Minibinder variants against a NifU-family FeS assembly protein

Target, a SUF system protein from Verrucomicrobiota: MSDPLHELYQDIILDHNKRPRHYGRLEGHSLHAEGYNPLCGDKIQVYVKLNQGTLEAVQFEAAACAICKASASMMTEALNGQGLESAEAIAQRVEALLTTDLEVDFEVEGSIAALAGVRKFPARIKCATLPWRTYQAALQGDSRVEAD

Starting binder, 94 residues: RRRRRREYRRHRRRFVRLIIKFFRFGRRKGIDFRELRKFLKFLVRHYLRGGYFDSSEVREILEEVFEEMEPEMSEEEQKEFKKVQEDVFKLIDQ

Predicted structure:
Amino acid sequence: MSDPLHELYQDIILDHNKRPRHYGRLEGHSLHAEGYNPLCGDKIQVYVKLNQGTLEAVQFEAAACAICKASASMMTEALNGQGLESAEAIAQRVEALLTTDLEVDFEVEGSIAALAGVRKFPARIKCATLPWRTYQAALQGDSRVEAD
Amino acid sequence: RRRRRREYRRHRRRFVRLIIKFFRFGRRKGIDFRELRKFLKFLVRHYLRGGYFDSSEVREILEEVFEEMEPEMSEEEQKEFKKVQEDVFKLIDQ
């Protein structure tokens, strides 16, 4: 019997691939970084526009697997409009969700919960974390980051 | 035109199917209303935010599906299910 929660996770990932949120180069961006995953060839660009400590816009472009693209889409959805402190808290919670056996709470995580299934597959974890690490690199003034 | 109606029917079938599958998944041990509530709220949020349905469409579909599910429940289970229904409809009204 197929797990209906797993089926819903797949639907959400597909939706974010077919209809990525905040996709495209951001004109007038303040910060930018490029992320690579050399093992699977994922490549992502993250663009950030700051306004007085608020993430006025977070956008992305990607030539990447479905997991990476969906994760990036969910990231832009979660981060747009946030203050930097709140955004850092979100990024830390998502990393914990993806890299530990933290119990998933759908009400807290929203659509990001759909990525929890990647925890069983170490290579997929790196696909899911790359957008978030690329965002962090952009904030730190690093132009590039590689998944290892 | 026909693409919009076809898409609506496809999404409705998927939405209903997921609810029914979750309801029957693990029923050998009885209904877990805490998990059913979590799943329904997650599913409804996805479909509303995704623009697959408006609020009135979601409400109409849920009312129909919930009526189909109730006869499979005892009177005690129906009381707990009513609480779940109220929470889910509250979400739609937000």

The site centred on a target helix bearing hydrophobic Pro4, Leu5, Leu8, Tyr9 and Ile12 beside acidic Glu7, Asp11 and Asp15. Arg19 and the stretch from Glu103 to Ala113 flanked it. The starting binder, the first running best, met it with helices 1 and 2. All structures and effects described here were computed and may not reflect real binding.

Predicted binding after L18N/K21P/F39Y/F42W was far worse than that of the running best. No reliable pose emerged. The binder's Leu18, Lys21 and Phe39 had touched target Pro4, and its Phe42 had lain against target Leu8, Ile12 and Phe106. Added polarity, added bulk or a helix-breaking proline could each have been responsible.

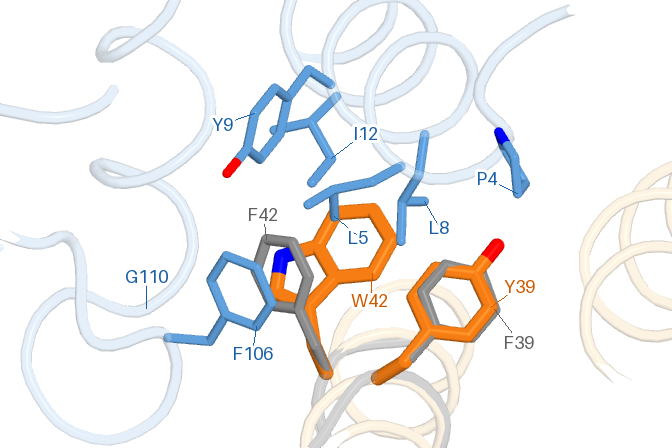
F42W and F39Y laid onto the earlier pose near target Pro4, Leu8 and Phe106, with old side chains gray, new ones orange and target residues blue. Each close-up shows one of several predicted models, with close polar atoms joined by dashes; the discussion ignores those that don't recur across predictions.

R14K/F42W was predicted to be a much weaker binder, also without a dependable pose. The binder's Arg14 had formed salt bridges with target Glu7 and Asp11. Lysine keeps the charge but may span the acids less well, while tryptophan may have crowded the hydrophobic patch.

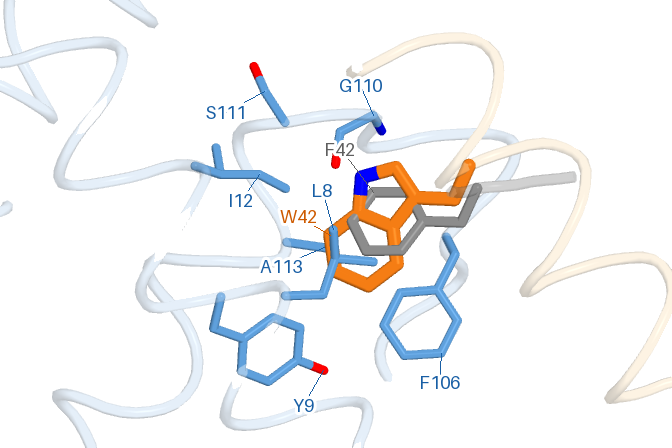
F42W near target Leu8, Tyr9, Ile12 and Phe106.

L18I/K21R against the running best was far weaker in the prediction. Both replaced residues had rested on target Pro4, and binder Lys21 had also bonded to target Ser2 and Glu7. The mutations were chemically mild, and with no trustworthy pose the loss went unexplained.

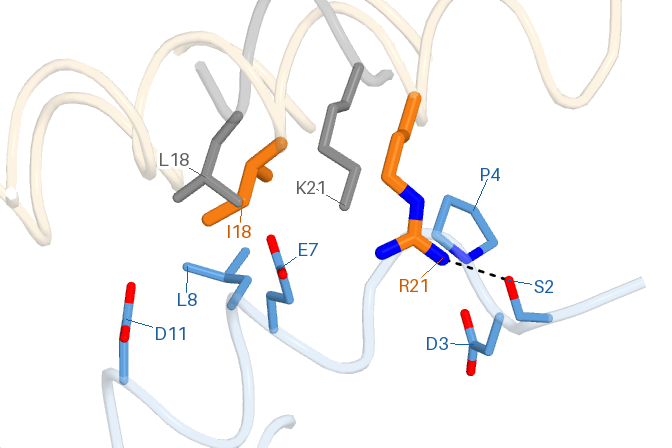
K21R and L18I near target Ser2, Pro4 and Glu7.

The binder bearing F42L/L91Y was modelled to engage the target more tightly, and became the running best. Its Leu42, in helix 2, kept the packing on target Leu8, Tyr9, Ile12 and Phe106 but gave up Leu5. Binder Lys38 gained a salt bridge to target Glu103, and binder Lys41 reached target Phe106, so the smaller leucine may have let the helix settle better. Position 91, in helix 4, had no steady contact before or after, though its contribution could not be excluded.

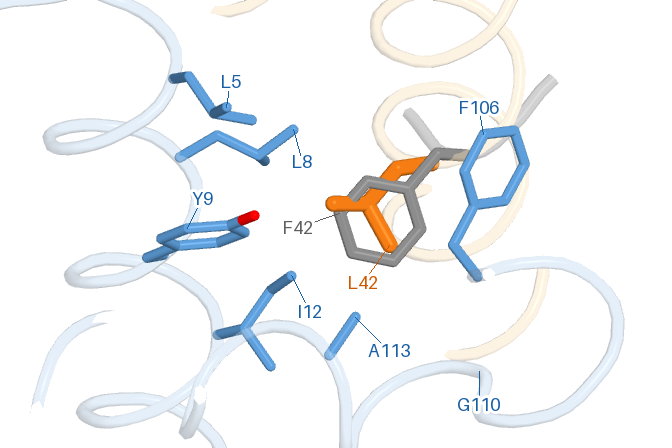
F42L among target Leu5, Leu8, Ile12 and Phe106.

The R14K/R17P/L43Q/Y52W variant was expected to bind far less avidly than the running best. Its placement was uncertain. It put proline into helix 1, made the contact with target Leu8 polar, and removed the loop tyrosine that had hydrogen-bonded to target Asp15 and Arg19.

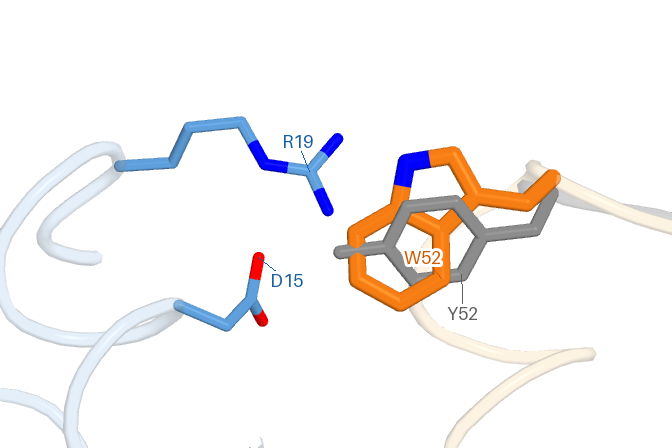
Y52W laid onto the earlier pose beside target Asp15 and Arg19.

For R14N/F22Y, computed binding was weaker than that of the running best. The binder's short, neutral Asn14 offered a hydrogen bond to target Asp11 in place of salt bridges to Glu7 and Asp11, a plausible cost on this acidic surface. Binder Tyr22 packed on target Pro4 as phenylalanine had, while the salt bridge to target Glu103 disappeared.

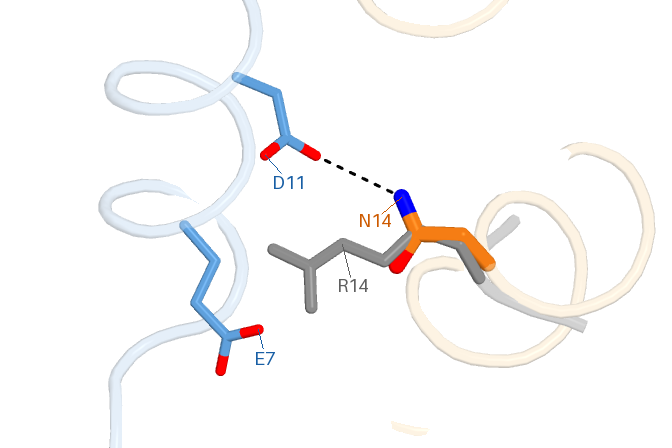
R14N beside target Glu7 and Asp11.

Predicted binding after L18A/F25Y was worse than that of the running best. Binder Tyr25 added target Ser2 to the existing contacts with Asp3 and Pro4, but binder Ala18 lost leucine's packing on target Glu7. The salt bridges from binder Arg14 also vanished, suggesting that helix 1 sat less well.

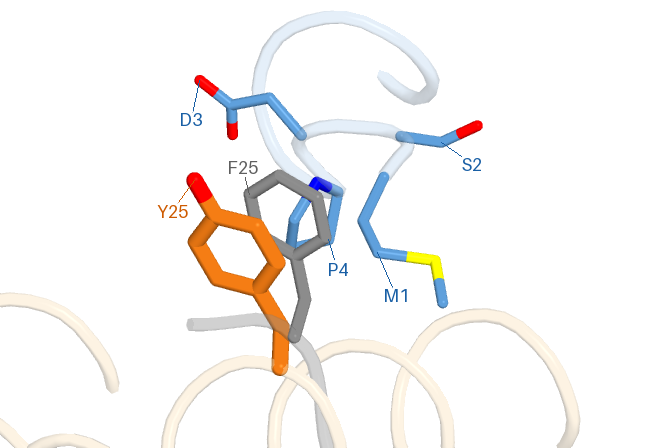
F25Y near target Ser2, Asp3 and Pro4, with the old binder laid onto the new pose.

K21A/K38N/K41L/R45H was predicted to be a stronger binder and became the running best. The salt bridges from the three lysines to target Glu7, Glu103 and Glu107 were gone. Binder Ala21 still touched target Pro4, and Asn38 only grazed target residues 104 to 106. Binder Leu41 packed on target Phe106, as did His45, which also hydrogen-bonded to target Ser111 where arginine had rested on Gly110. Better cover for the aromatic ring may have outweighed exposed ion pairs, although no mutation was tested alone.

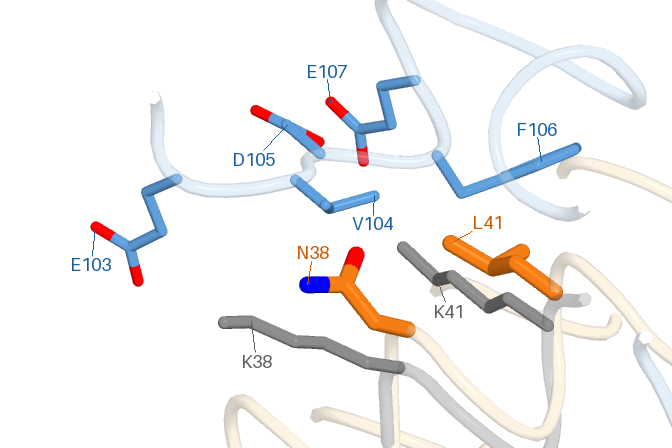
K38N and K41L near target Glu103, Phe106 and Glu107.

L18R/L42F against the running best was far weaker by prediction. Binder Arg18 traded packing on target Pro4 and Glu7 for a salt bridge to Asp11, while binder Arg14 and Arg17 both lost target Glu7. The restored Phe42 additionally reached target Ser111, Ala113 and Ala114, so touching more of the target did not ensure a better result.

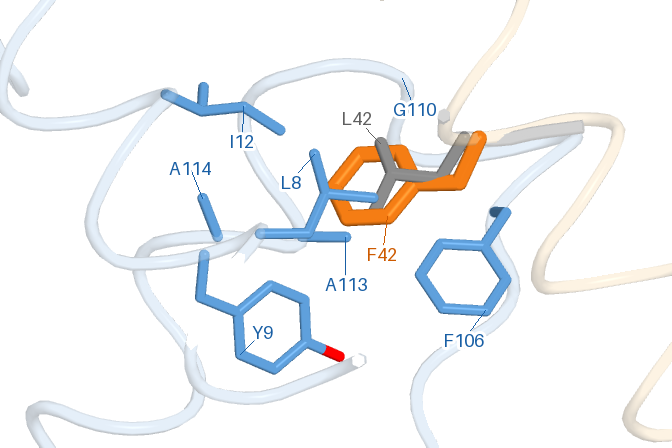
L42F among target Leu8, Ile12, Phe106 and Ala113.

The binder bearing L41P/L43M/R49M was modelled to engage the target much less tightly. Its Pro41 and Met43 kept the contacts with target Phe106 and Leu8, and position 49 lost only a faint touch on target Glu77. Salt bridges from binder Arg17 and Arg37 to target Glu7 and Glu107 were lost, however, perhaps because proline distorted helix 2 and shifted the binder.

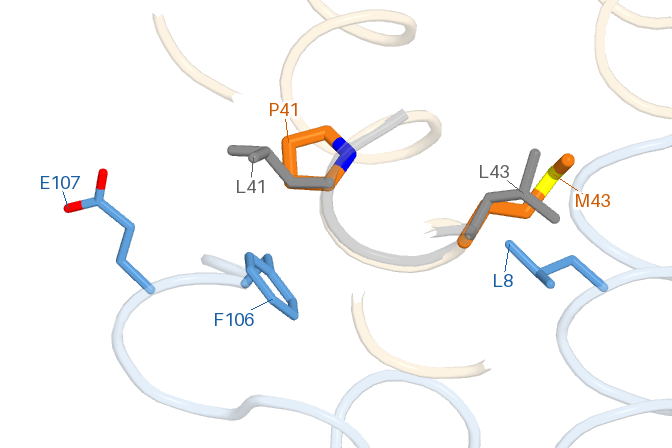
L41P and L43M near target Leu8, Phe106 and Glu107.

The L41I/L42T variant was expected to bind less avidly than the running best. Binder Ile41 moved from target Phe106 to Glu107, and the small, polar Thr42 retained only target Leu8. Binder His45 also left target Phe106, so poorer cover of that ring was a likely cause.

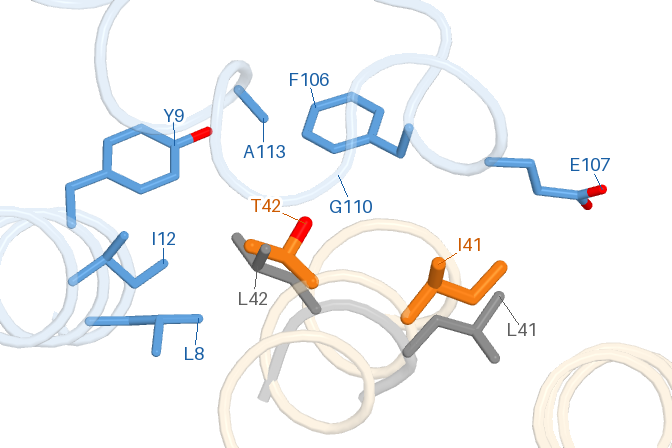
L42T and L41I near target Leu8, Ile12, Phe106 and Glu107.

For L18M/Y52D, computed binding was weaker than that of the running best. Binder Met18 kept target Glu7 but exchanged Pro4 for Leu8. Binder Asp52 lost tyrosine's hydrogen bonds to target Asp15 and Arg19, and its charge may have suited the nearby acid poorly.

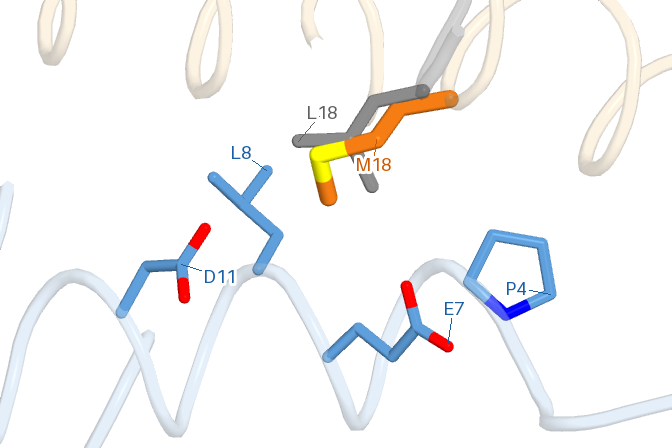
L18M near target Pro4, Glu7 and Leu8.

Predicted binding after R14L/H46F/G50D was far worse than that of the running best. No pose could be assigned with confidence. Binder Leu14 could not form salt bridges, Phe46 replaced a polar ring that had lain on target Ile12 and Asp15, and Asp50 added a charged side chain where glycine's backbone had bonded to target Arg19.

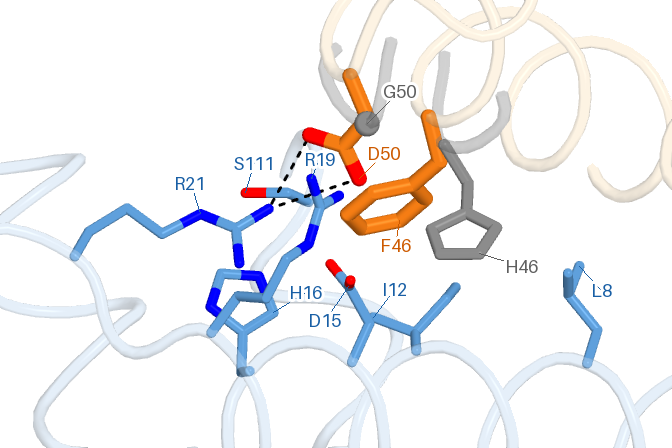
H46F and G50D near target Ile12, Asp15 and Arg19.

R14Y/L18I/N38S/Y52I was predicted to be a much weaker binder. Its Tyr14 packed on target Glu7 and hydrogen-bonded to Asp11, but offered neither a countercharge. Binder Ile18 shifted from target Pro4 to Leu8, Ser38 only brushed target Phe106, and Ile52 lost the bonds to target Asp15 and Arg19. Weakening both polar anchors probably mattered.

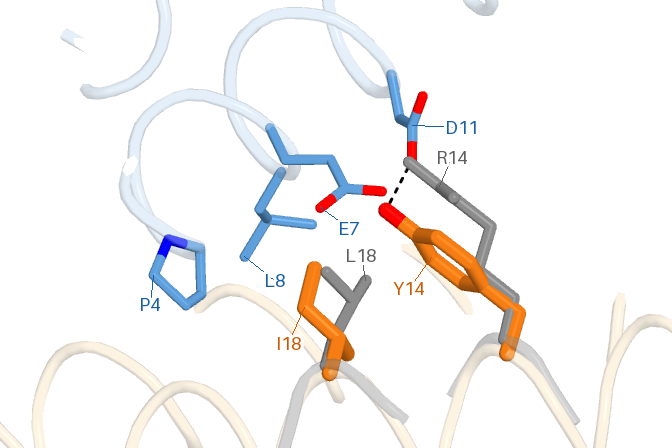
L18I and R14Y near target Pro4, Glu7, Leu8 and Asp11.

I20R/F25D/R27K against the running best was stronger in the prediction, and was kept. Binder positions 20 and 27, in helix 1, had no steady target contact before or after, and Asp25 only skimmed target Pro4, on which phenylalanine had packed. These contacts did not explain the gain.

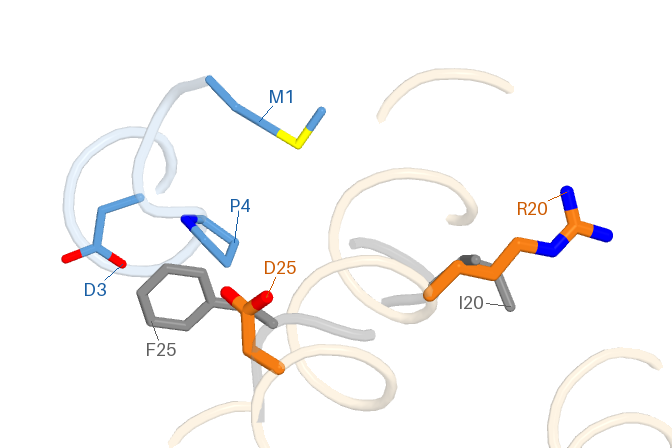
F25D and I20R near target Met1, Asp3 and Pro4.

This variant was the overall best, combining F42L/L91Y, K21A/K38N/K41L/R45H and I20R/F25D/R27K. Its interface was confidently modelled, and its predicted binding was far better than the starting binder's.

Final binder: RRRRRREYRRHRRRFVRLIRAFFRDGKRKGIDFRELRNFLLLLVHHYLRGGYFDSSEVREILEEVFEEMEPEMSEEEQKEFKKVQEDVFKYIDQ

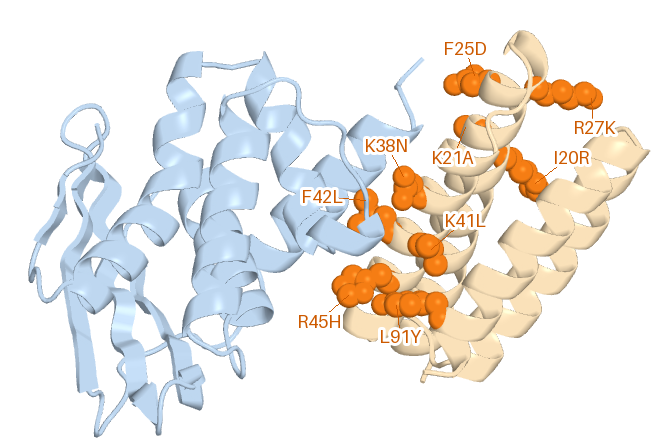
The final complex, with the target pale blue, the binder pale orange and side chains that differ from the start as orange spheres.

The predictions favored a hydrophobic centre with polar anchors around it. Binder Leu18, Ala21, Phe22, Phe39 and Leu43 covered the target's Pro4, Leu5 and Leu8, and binder His46 lay along target Leu8, Ile12 and Asp15. At binder position 42, a medium aliphatic side chain appeared to suit the patch between target Leu8, Ile12 and Phe106. In the final model that phenylalanine was also packed by binder Leu41, His45 and Tyr91, and its backbone hydrogen-bonded to binder Asn38.

At the edges, the favored design had arginines at 14 and 17 for target Glu7 and Asp11, and at 34 and 37 for target Glu103 and Glu107. Binder Tyr52 bonded to target Asp15 and Arg19, the latter also held by the backbone of binder Gly50. With the caveat that mutations always came in groups, the predictions argued against replacing binder Arg14, Leu18 or Tyr52, against aromatic or small polar residues at 42, and against proline in either binding helix.